# A Helical Binder for a MarR-Family Regulator, Variant by Variant

How do you hold on to a surface that is part grease and part charge? That is the problem posed by this site on a MarR-family transcriptional regulator from Cyanobacteriota. The site is built from helices, and small apolar side chains such as alanine and valine sit beside lysines, an aspartate and a tyrosine. A binder has to cover the apolar patches without stranding the charges. Ours is an 81-residue minibinder that uses two of its helices, helix 1 and helix 3.

Everything here, structures and binding effects alike, comes from computation; nothing was measured at the bench.

The target sequence is: MASDKIDRILEQWQQELPQVNVAPLAVTGRLLRIARLLEKQRETLLAKYGLSVWSFDVLATLRRQGPPYQLKPTDLYSLLMLSSGAMTNRIDRLEQDGIVVRSRSGSDRRSVIVQLTPKGIALADAVMPVLFAQEGALLSEFATPEEVERLVPLLRRLLLAMDAAE

The starting binder sequence is: SNAEILQELEDLAPELVILKLREIDREARGGDGDDEEEEEEEEEDDAEFEELMERFEDLLEQLDNPSIREAFEQFEEFILS

Folding the sequences together gives this model.
């Protein structure tokens, strides 16, 4: 069986701090590294379309709302957990590229709405299948569909436990 | 290999998207128009699109993985729409 970098880190810690139970690192260390690698892969793919992970997250979030693919900025910021200042610059850039438009709400002239344009919808719809083909290829290379299905409920329980502690 | 085919599809797809976005931009300006430069751009884009699509479809036929093939068929459907 091949070894990875986490196996080596575990061996090093067992040597240097033998009185500490480092076994949890076998899981948590791999999750942290896998997340970083997945994010890097997404950045590389999305860059080919002139997108960053954050700009794609905006597109995907708006696309998932269904027609007319819009949200108030406050709802968008909340869903993406970003400061209003950082988000304003990013929305400005997307608007300059013709991907989104900002308009005023008809019922509340002070409220601003962020909405995908036809170009933004087309971009989101074209990129989504490609992104998930890349990640599907990754999963199929390491595991059978049955093994992947068994992994899902374990990851779900961990995520629920961590979300509840917040 | 499937890995090599997937890489080529991933390289081709952004080029097809760029051409699709140009088409959408032209439609937003009121269609094919009377502008000679716009007509020349459209003709060049159409020729490039056909060339890229021929290669894309050839690669897609070589791909063995059904779920990856389906994803790129969904991509193709959007691009051709």
């Amino acid at each position: 069986m091949a070894s990875d970098k986490i196996d080596r880190i575990l061996e090093q810690w067992q040597q240097e701090l033998p009185q500490v139970n480092v076994a949890p690192l076998a899981v948590t260390g791999r999750l942290l590294r896998i997340a970083r690698l997945l994010e890097k892969q997404r950045e590389t793919l999305l860059a080919k379309y002139g997108l960053s992970v954050w700009s794609f997250d905006v597109l995907a979030t708006l696309r998932r709302q269904g027609p007319p693919y819009q949200l108030k900025p406050t709802d968008l910021y909340s869903l993406l957990m970003l400061s209003s200042g950082a988000m304003t610059n990013r929305i400005d850039r997307l608007e300059q590229d013709g991907i989104v438009v900002r308009s005023r709400s008809g019922s509340d002239r002070r409220s601003v709405i962020v909405q995908l344009t036809p170009k933004g919808i087309a971009l989101a719809d074209a990129v989504m299948p490609v992104l998930f083909a890349q990640e599907g290829a990754l999963l199929s290379e390491f595991a059978t569909p049955e093994e992947v299905e068994r992994l899902v409920p374990l990851l779900r329980r961990l995520l629920l436990a961590m979300d509840a502690a917040e | 290999s499937n890995a090599e085919i997937l890489q080529e599809l991933e390289d081709l797809a952004p080029e097809l998207v760029i051409l699709k976005l140009r088409e959408i931009d032209r439609e937003a300006r009121g269609g094919d128009g009377d502008d000679e430069e716009e007509e020349e751009e459209e003709e060049e884009d159409d020729a490039e699109f056909e060339e890229l699509m021929e290669r894309f479809e050839d690669l897609l036929e070589q791909l063995d993985n059904p779920s990856i093939r389906e994803a790129f068929e969904q991509f193709e459907e959007f691009i051709l729409s």

In the starting model, binder helix 1 runs past target residues K48, Y49 and K119. Binder D11 and D25 form salt bridges with K48 and K119, while P14, V17, L21 and I24 supply packing. Binder helix 3 places I68, A71, F72, F75 and F78 along the target stretch from D125 to A137. Each variant changes the current lead, and replaces it only if it is predicted to bind better.

## Variant 1: P14Y/F75M

Two mutations come together here: P14Y on binder helix 1 and F75M on binder helix 3. The pair is predicted to be strongly deleterious, and the starting design stays the current lead. Before the change, P14 packs against target K48 and Y49, and F75 against A126 and V130. Afterwards the model gives no trustworthy placement for the binder, so there are no new contacts to read. Methionine does lack the flat aromatic face of phenylalanine, which may matter, but the pair cannot tell us which mutation does the harm.

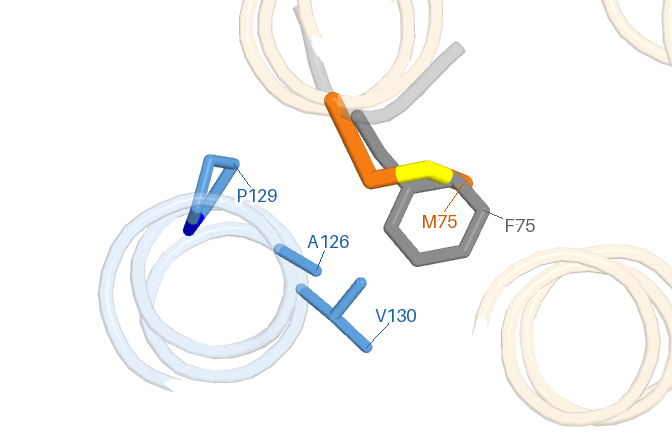
Close-up of F75M, old side chain gray and new one orange, with target residues A126, P129 and V130 in blue. Dashes in these pictures mark polar contacts in a single prediction; the text goes by what most predictions agree on, which may be fewer bonds.

## Variant 2: E70A

E70 lies on binder helix 3, and this mutation trims it to alanine. It is predicted to be neutral, so the lead is unchanged. Neither the glutamate nor the alanine makes a steady contact with the target. The neighbouring F75 picks up packing on target P129, with no visible benefit. The likely reading is simple: a side chain that does not touch the target has little to lose.

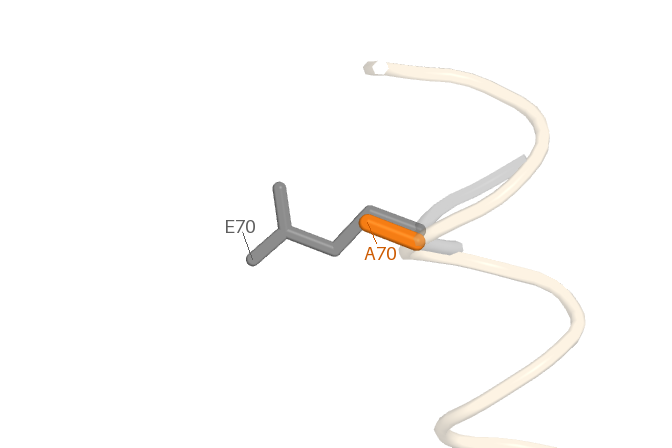
Close-up of E70A, where no target residue is close enough to be drawn.

## Variant 3: L21W

L21 sits on binder helix 1 and packs on target K119. Swapping it for tryptophan is expected to hurt binding, and the lead holds. On paper the contacts look richer: W21 packs on both K119 and L123, and its side chain hydrogen-bonds to the backbone of K119. Elsewhere, binder E10 loses its hydrogen bond to target Q134. Tryptophan is much larger than leucine, so a plausible inference is that its bulk costs more than its new contacts return.

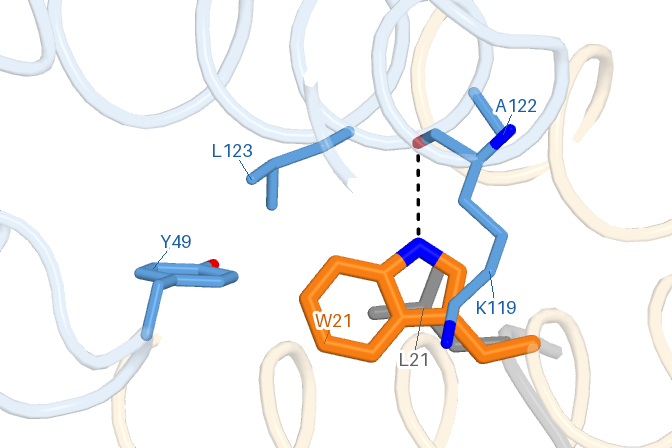
Close-up of L21W with target residues Y49, K119, A122 and L123.

## Variant 4: L21D

The same binder position now receives an aspartate. This variant scores far below the current lead, which is kept. It is a useful surprise, because a negative charge near target K119 sounds attractive. Yet the leucine's packing on K119 is gone, and the model no longer places the binder with confidence. Apolar A122 and L123 are also close by, so the probable cost is putting a charge where a greasy side chain was wanted.

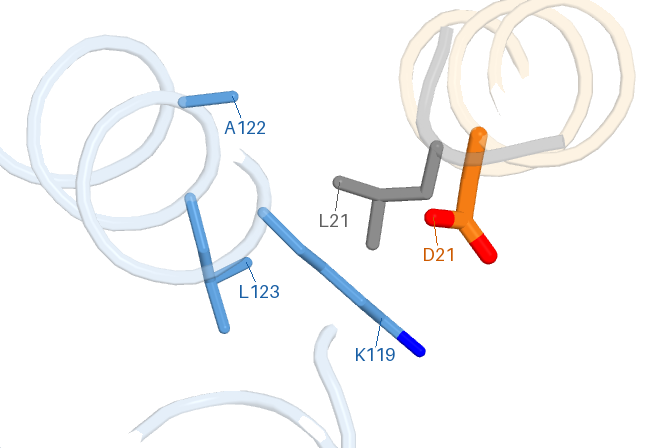
Close-up of L21D with target residues K119, A122 and L123.

## Variant 5: P14K

Back to P14, this time as a single mutation, to lysine. It is predicted to diminish binding severely, and the lead does not move. The proline packs on target K48 and Y49; with lysine, no dependable binding pose emerges. Charge offers a reasonable explanation, since the new lysine would face a target lysine, K48, and like charges repel.

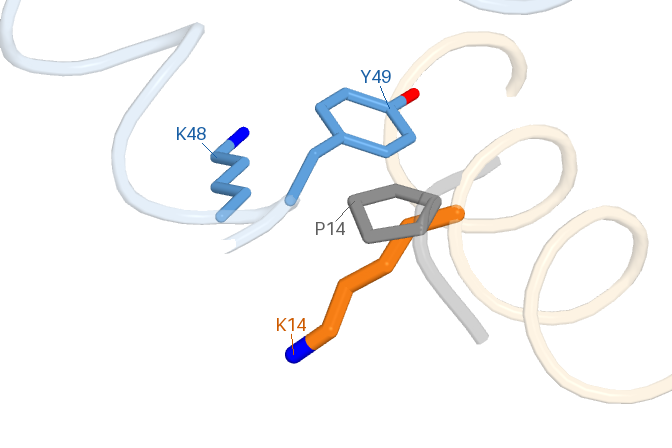
Close-up of P14K with target residues K48 and Y49.

## Variant 6: V17I

V17 is on binder helix 1, packed against target Y49. Isoleucine adds just one carbon, yet the variant is computed to be highly unfavorable, and the lead stays put. The modelled pose becomes unreliable, so the contacts cannot explain the drop. With polarity unchanged, size is the natural suspect: there may be little spare room here.

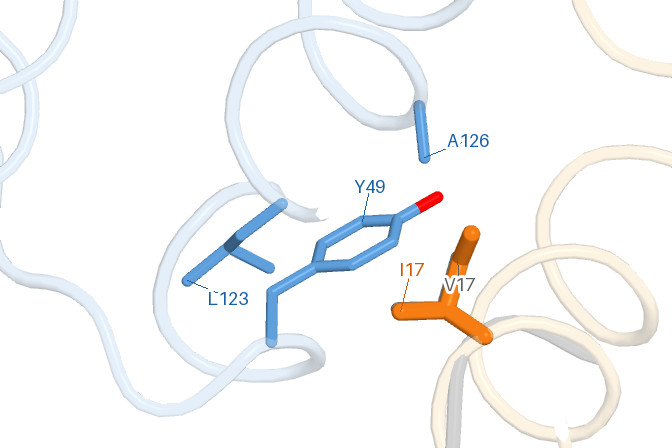
Close-up of V17I with target residues Y49, L123 and A126.

## Variant 7: Q74M/F75Y

These two neighbours on binder helix 3 change together. Binding is predicted to fall sharply, and the lead survives again. Q74 loses most of its packing on target P129 when it becomes methionine. Y75 still packs on A126 and V130, as the phenylalanine did, but at the other helix I24 and D25 let go of target K119. F78 gains A122 and A126 without rescuing the design. Tyrosine's hydroxyl may sit poorly in this apolar spot, though the variant does not separate the two mutations.

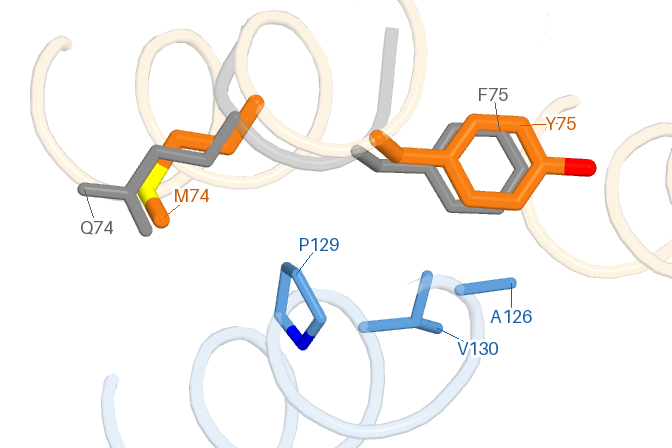
Close-up of F75Y and Q74M with target residues A126, P129 and V130.

## Variant 8: D11S/F75L

This variant pairs D11S on binder helix 1 with F75L on helix 3. It scores below the current lead, which remains in place. D11 had a salt bridge with target K48, and the serine makes no steady contact. L75 keeps the packing on A126 and V130, while the packing of I68 on A137 and of F78 on P129 disappears. Losing a charge pair could account for part of the decline, and so could trading an aromatic ring for a smaller side chain.

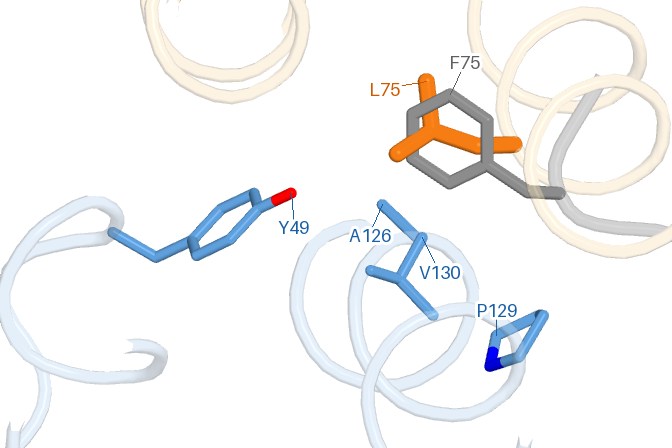
Close-up of F75L with target residues Y49, A126, P129 and V130.

## Variant 9: N65E

N65 is in a binder loop, at the fringe of the site near target S140. Its change to glutamate is predicted to make essentially no difference, so the lead carries on. Both side chains only graze S140. E10's hydrogen bond to Q134 drops out of the model, apparently without consequence. So slight a contact probably gives this position little influence.

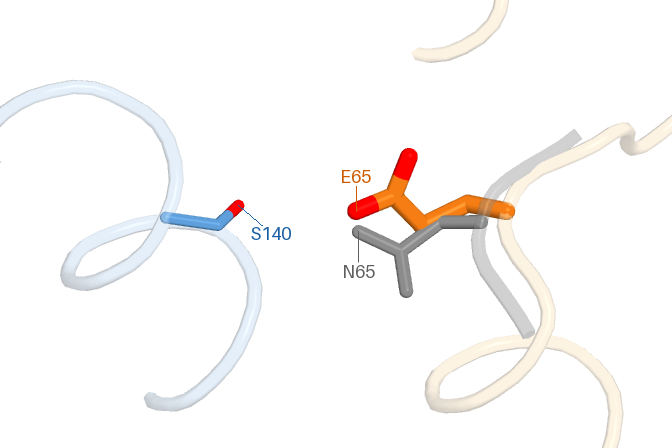
Close-up of N65E with target residue S140.

## Variant 10: L21K/F72L

L21 returns, now as lysine, alongside F72L on binder helix 3. The combination is expected to hurt badly, and the lead is retained. L21 had packed on target K119, and F72 on V130 and A133; the new model offers no pose firm enough to interpret. Placing a lysine against K119 invites repulsion, but the smaller side chain at 72 may contribute too.

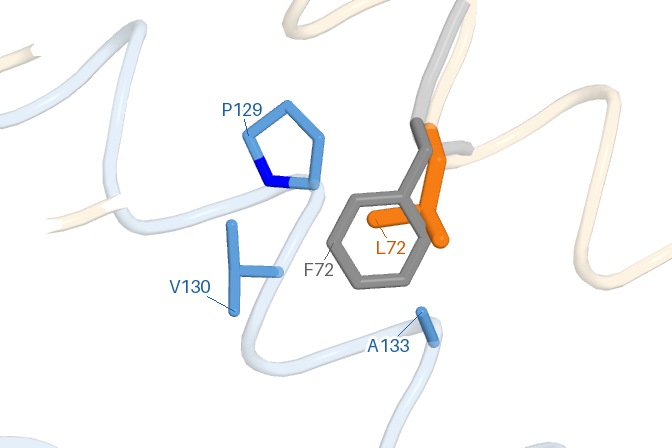
Close-up of F72L with target residues P129, V130 and A133.

## Variant 11: D11P/I68Y

D11P removes the acid on binder helix 1, while I68Y puts a larger aromatic on helix 3. Together they are predicted to be deleterious, and the lead is not replaced. Y68 reaches further than the isoleucine, packing on target A133 and Q134 as well as A137. Against that, the salt bridge to K48 is lost, along with F78's packing on P129. The missing charge pair is a fair suspect, but the joint change leaves I68Y unjudged.

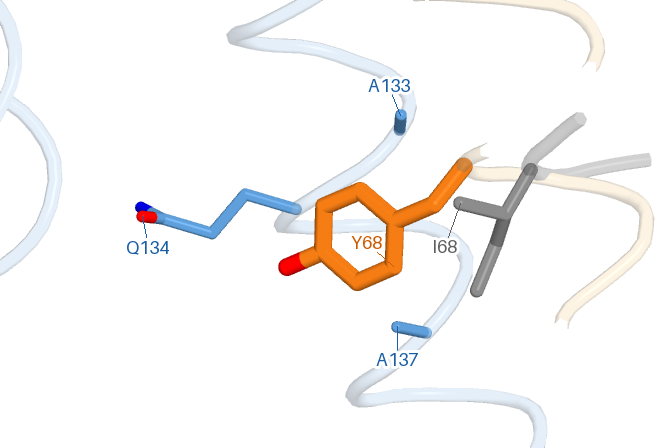
Close-up of I68Y with target residues A133, Q134 and A137.

## Variant 12: F78N

F78, on binder helix 3, packs on target D125 and P129. Replacing it with asparagine is predicted to boost binding, so F78N is carried forward as the current lead. N78 gives up P129 but still packs on D125, and its side chain now hydrogen-bonds to the backbone of D125. E10's hydrogen bond to Q134 is absent. A polar side chain probably suits this polar edge better than a phenylalanine does.

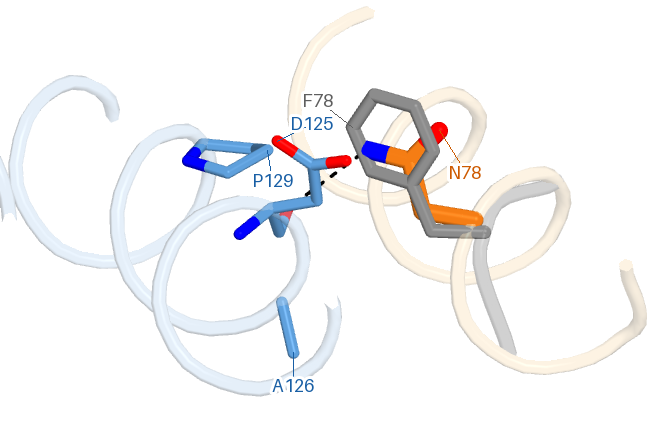
Close-up of F78N with target residues D125, A126 and P129.

## Variant 13: E10L

In the current lead, E10 on binder helix 1 only skims target K48 and Q134. Mutation to leucine is computed to be favorable, and the new lead holds both F78N and E10L. L10 packs properly on Q134, and V17 adds contact with A126. Leucine likely gains by packing where the glutamate, despite a lysine nearby, had no firm partner.

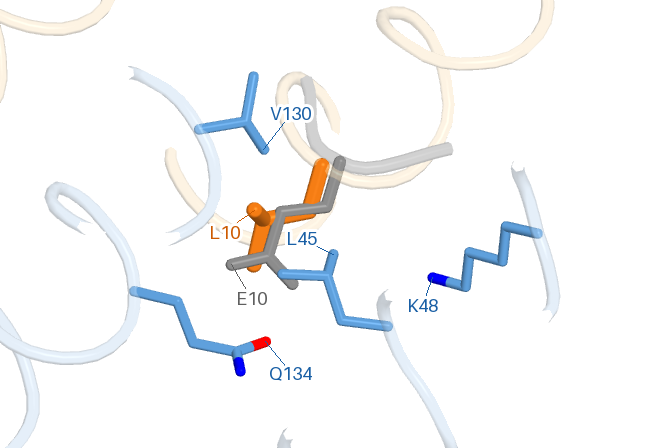
Close-up of E10L with target residues L45, K48, V130 and Q134.

## Variant 14: L10V/P14Y

Here the new leucine is shortened to valine, and P14 becomes tyrosine. The pair scores far below the current lead, which stands. V10 shifts its packing from Q134 to V130, and Y14 keeps K48 and Y49. N65 even gains a hydrogen bond to S140. However, L21, I24 and D25 all lose target K119. Tyrosine's extra bulk may push the helix out of place, but the smaller valine could also be involved.

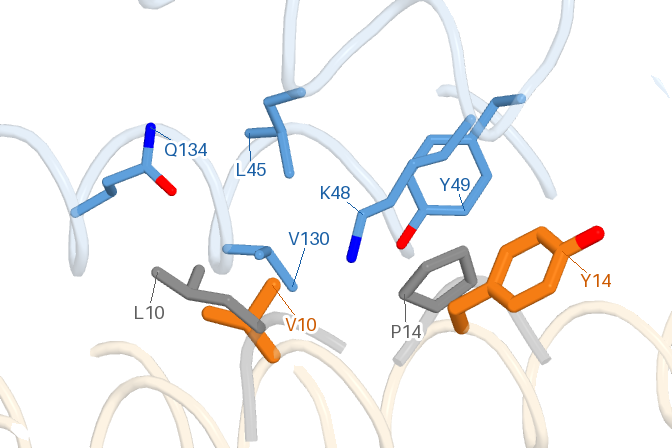
Close-up of L10V and P14Y with target residues L45, K48, Y49, V130 and Q134.

## Variant 15: A3R

A3 is near the start of binder helix 1 and has no steady target contact. Arginine there is predicted to be neutral, leaving the lead as it was. R3 does form a salt bridge with target E141, a sensible pairing of opposite charges. Perhaps holding a long, flexible side chain in place cancels the gain.

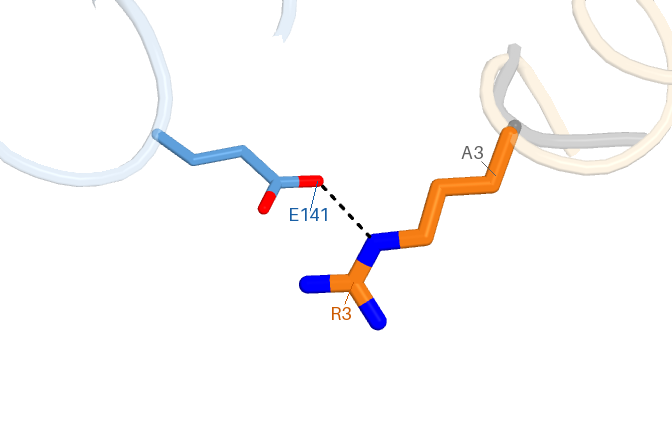
Close-up of A3R with target residue E141.

## Variant 16: V17T/A71N

V17T is on binder helix 1 and A71N on helix 3. The pair is predicted to be beneficial, and both mutations join the lead. T17 keeps the valine's packing on target Y49 and A126. N71 packs on P129 as well as A133, while Q74 lets go of P129 and A13 picks up V130. Threonine is close to valine in size, which may be why it is tolerated, but the credit cannot be divided.

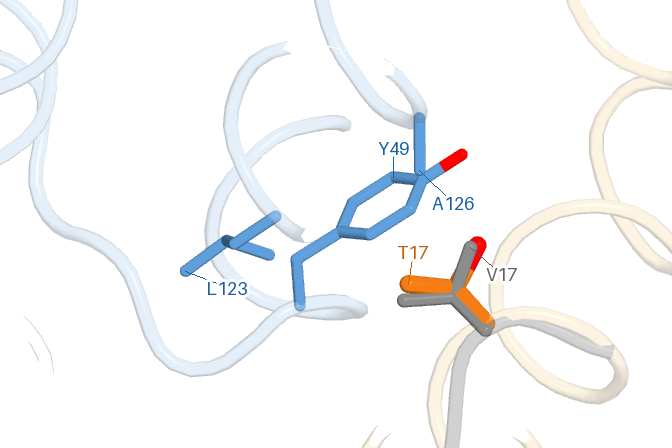
Close-up of V17T with target residues Y49, L123 and A126.

## The best design overall

The best design carries E10L, V17T, A71N and F78N. It is predicted to bind far better than the starting design, with a confidently modelled interface, though real binding remains untested.

The best binder sequence is: SNAEILQELLDLAPELTILKLREIDREARGGDGDDEEEEEEEEEDDAEFEELMERFEDLLEQLDNPSIRENFEQFEENILS

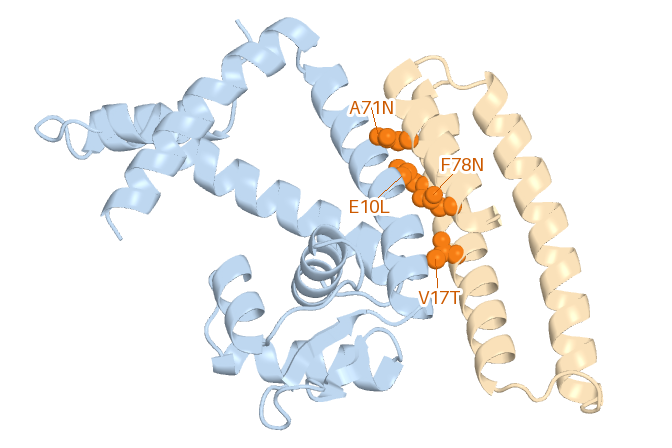
The whole final complex, target pale blue and binder pale orange, with side chains that differ from the start as orange spheres.

## What this target wants from a binder

On binder helix 1, the predictions favor a medium-sized apolar residue at 21, against target K119 and L123: tryptophan and aspartate each hurt alone, and lysine failed in company. They favor proline at 14, beside K48 and Y49, since lysine hurt alone and tyrosine failed in both of its pairings. Position 17 seems to want a side chain no larger than valine or threonine. Leucine suits position 10. An acid at 11, paired with K48, looks worth keeping, although both tests of its loss included a second mutation.

On binder helix 3, phenylalanine at 75 is the safest choice beside A126 and V130, as every variant that replaced it did worse, always alongside another change. Phenylalanine at 72 also merits keeping, on thinner evidence. Asparagine is favored at 78, next to D125, and is promising at 71, near P129 and A133.

The things to avoid are extra bulk at 17 and 21, and lysines facing the target's own lysines. Nor should new contacts be counted as gains in themselves: L21W and A3R both added some, and neither was predicted to improve binding.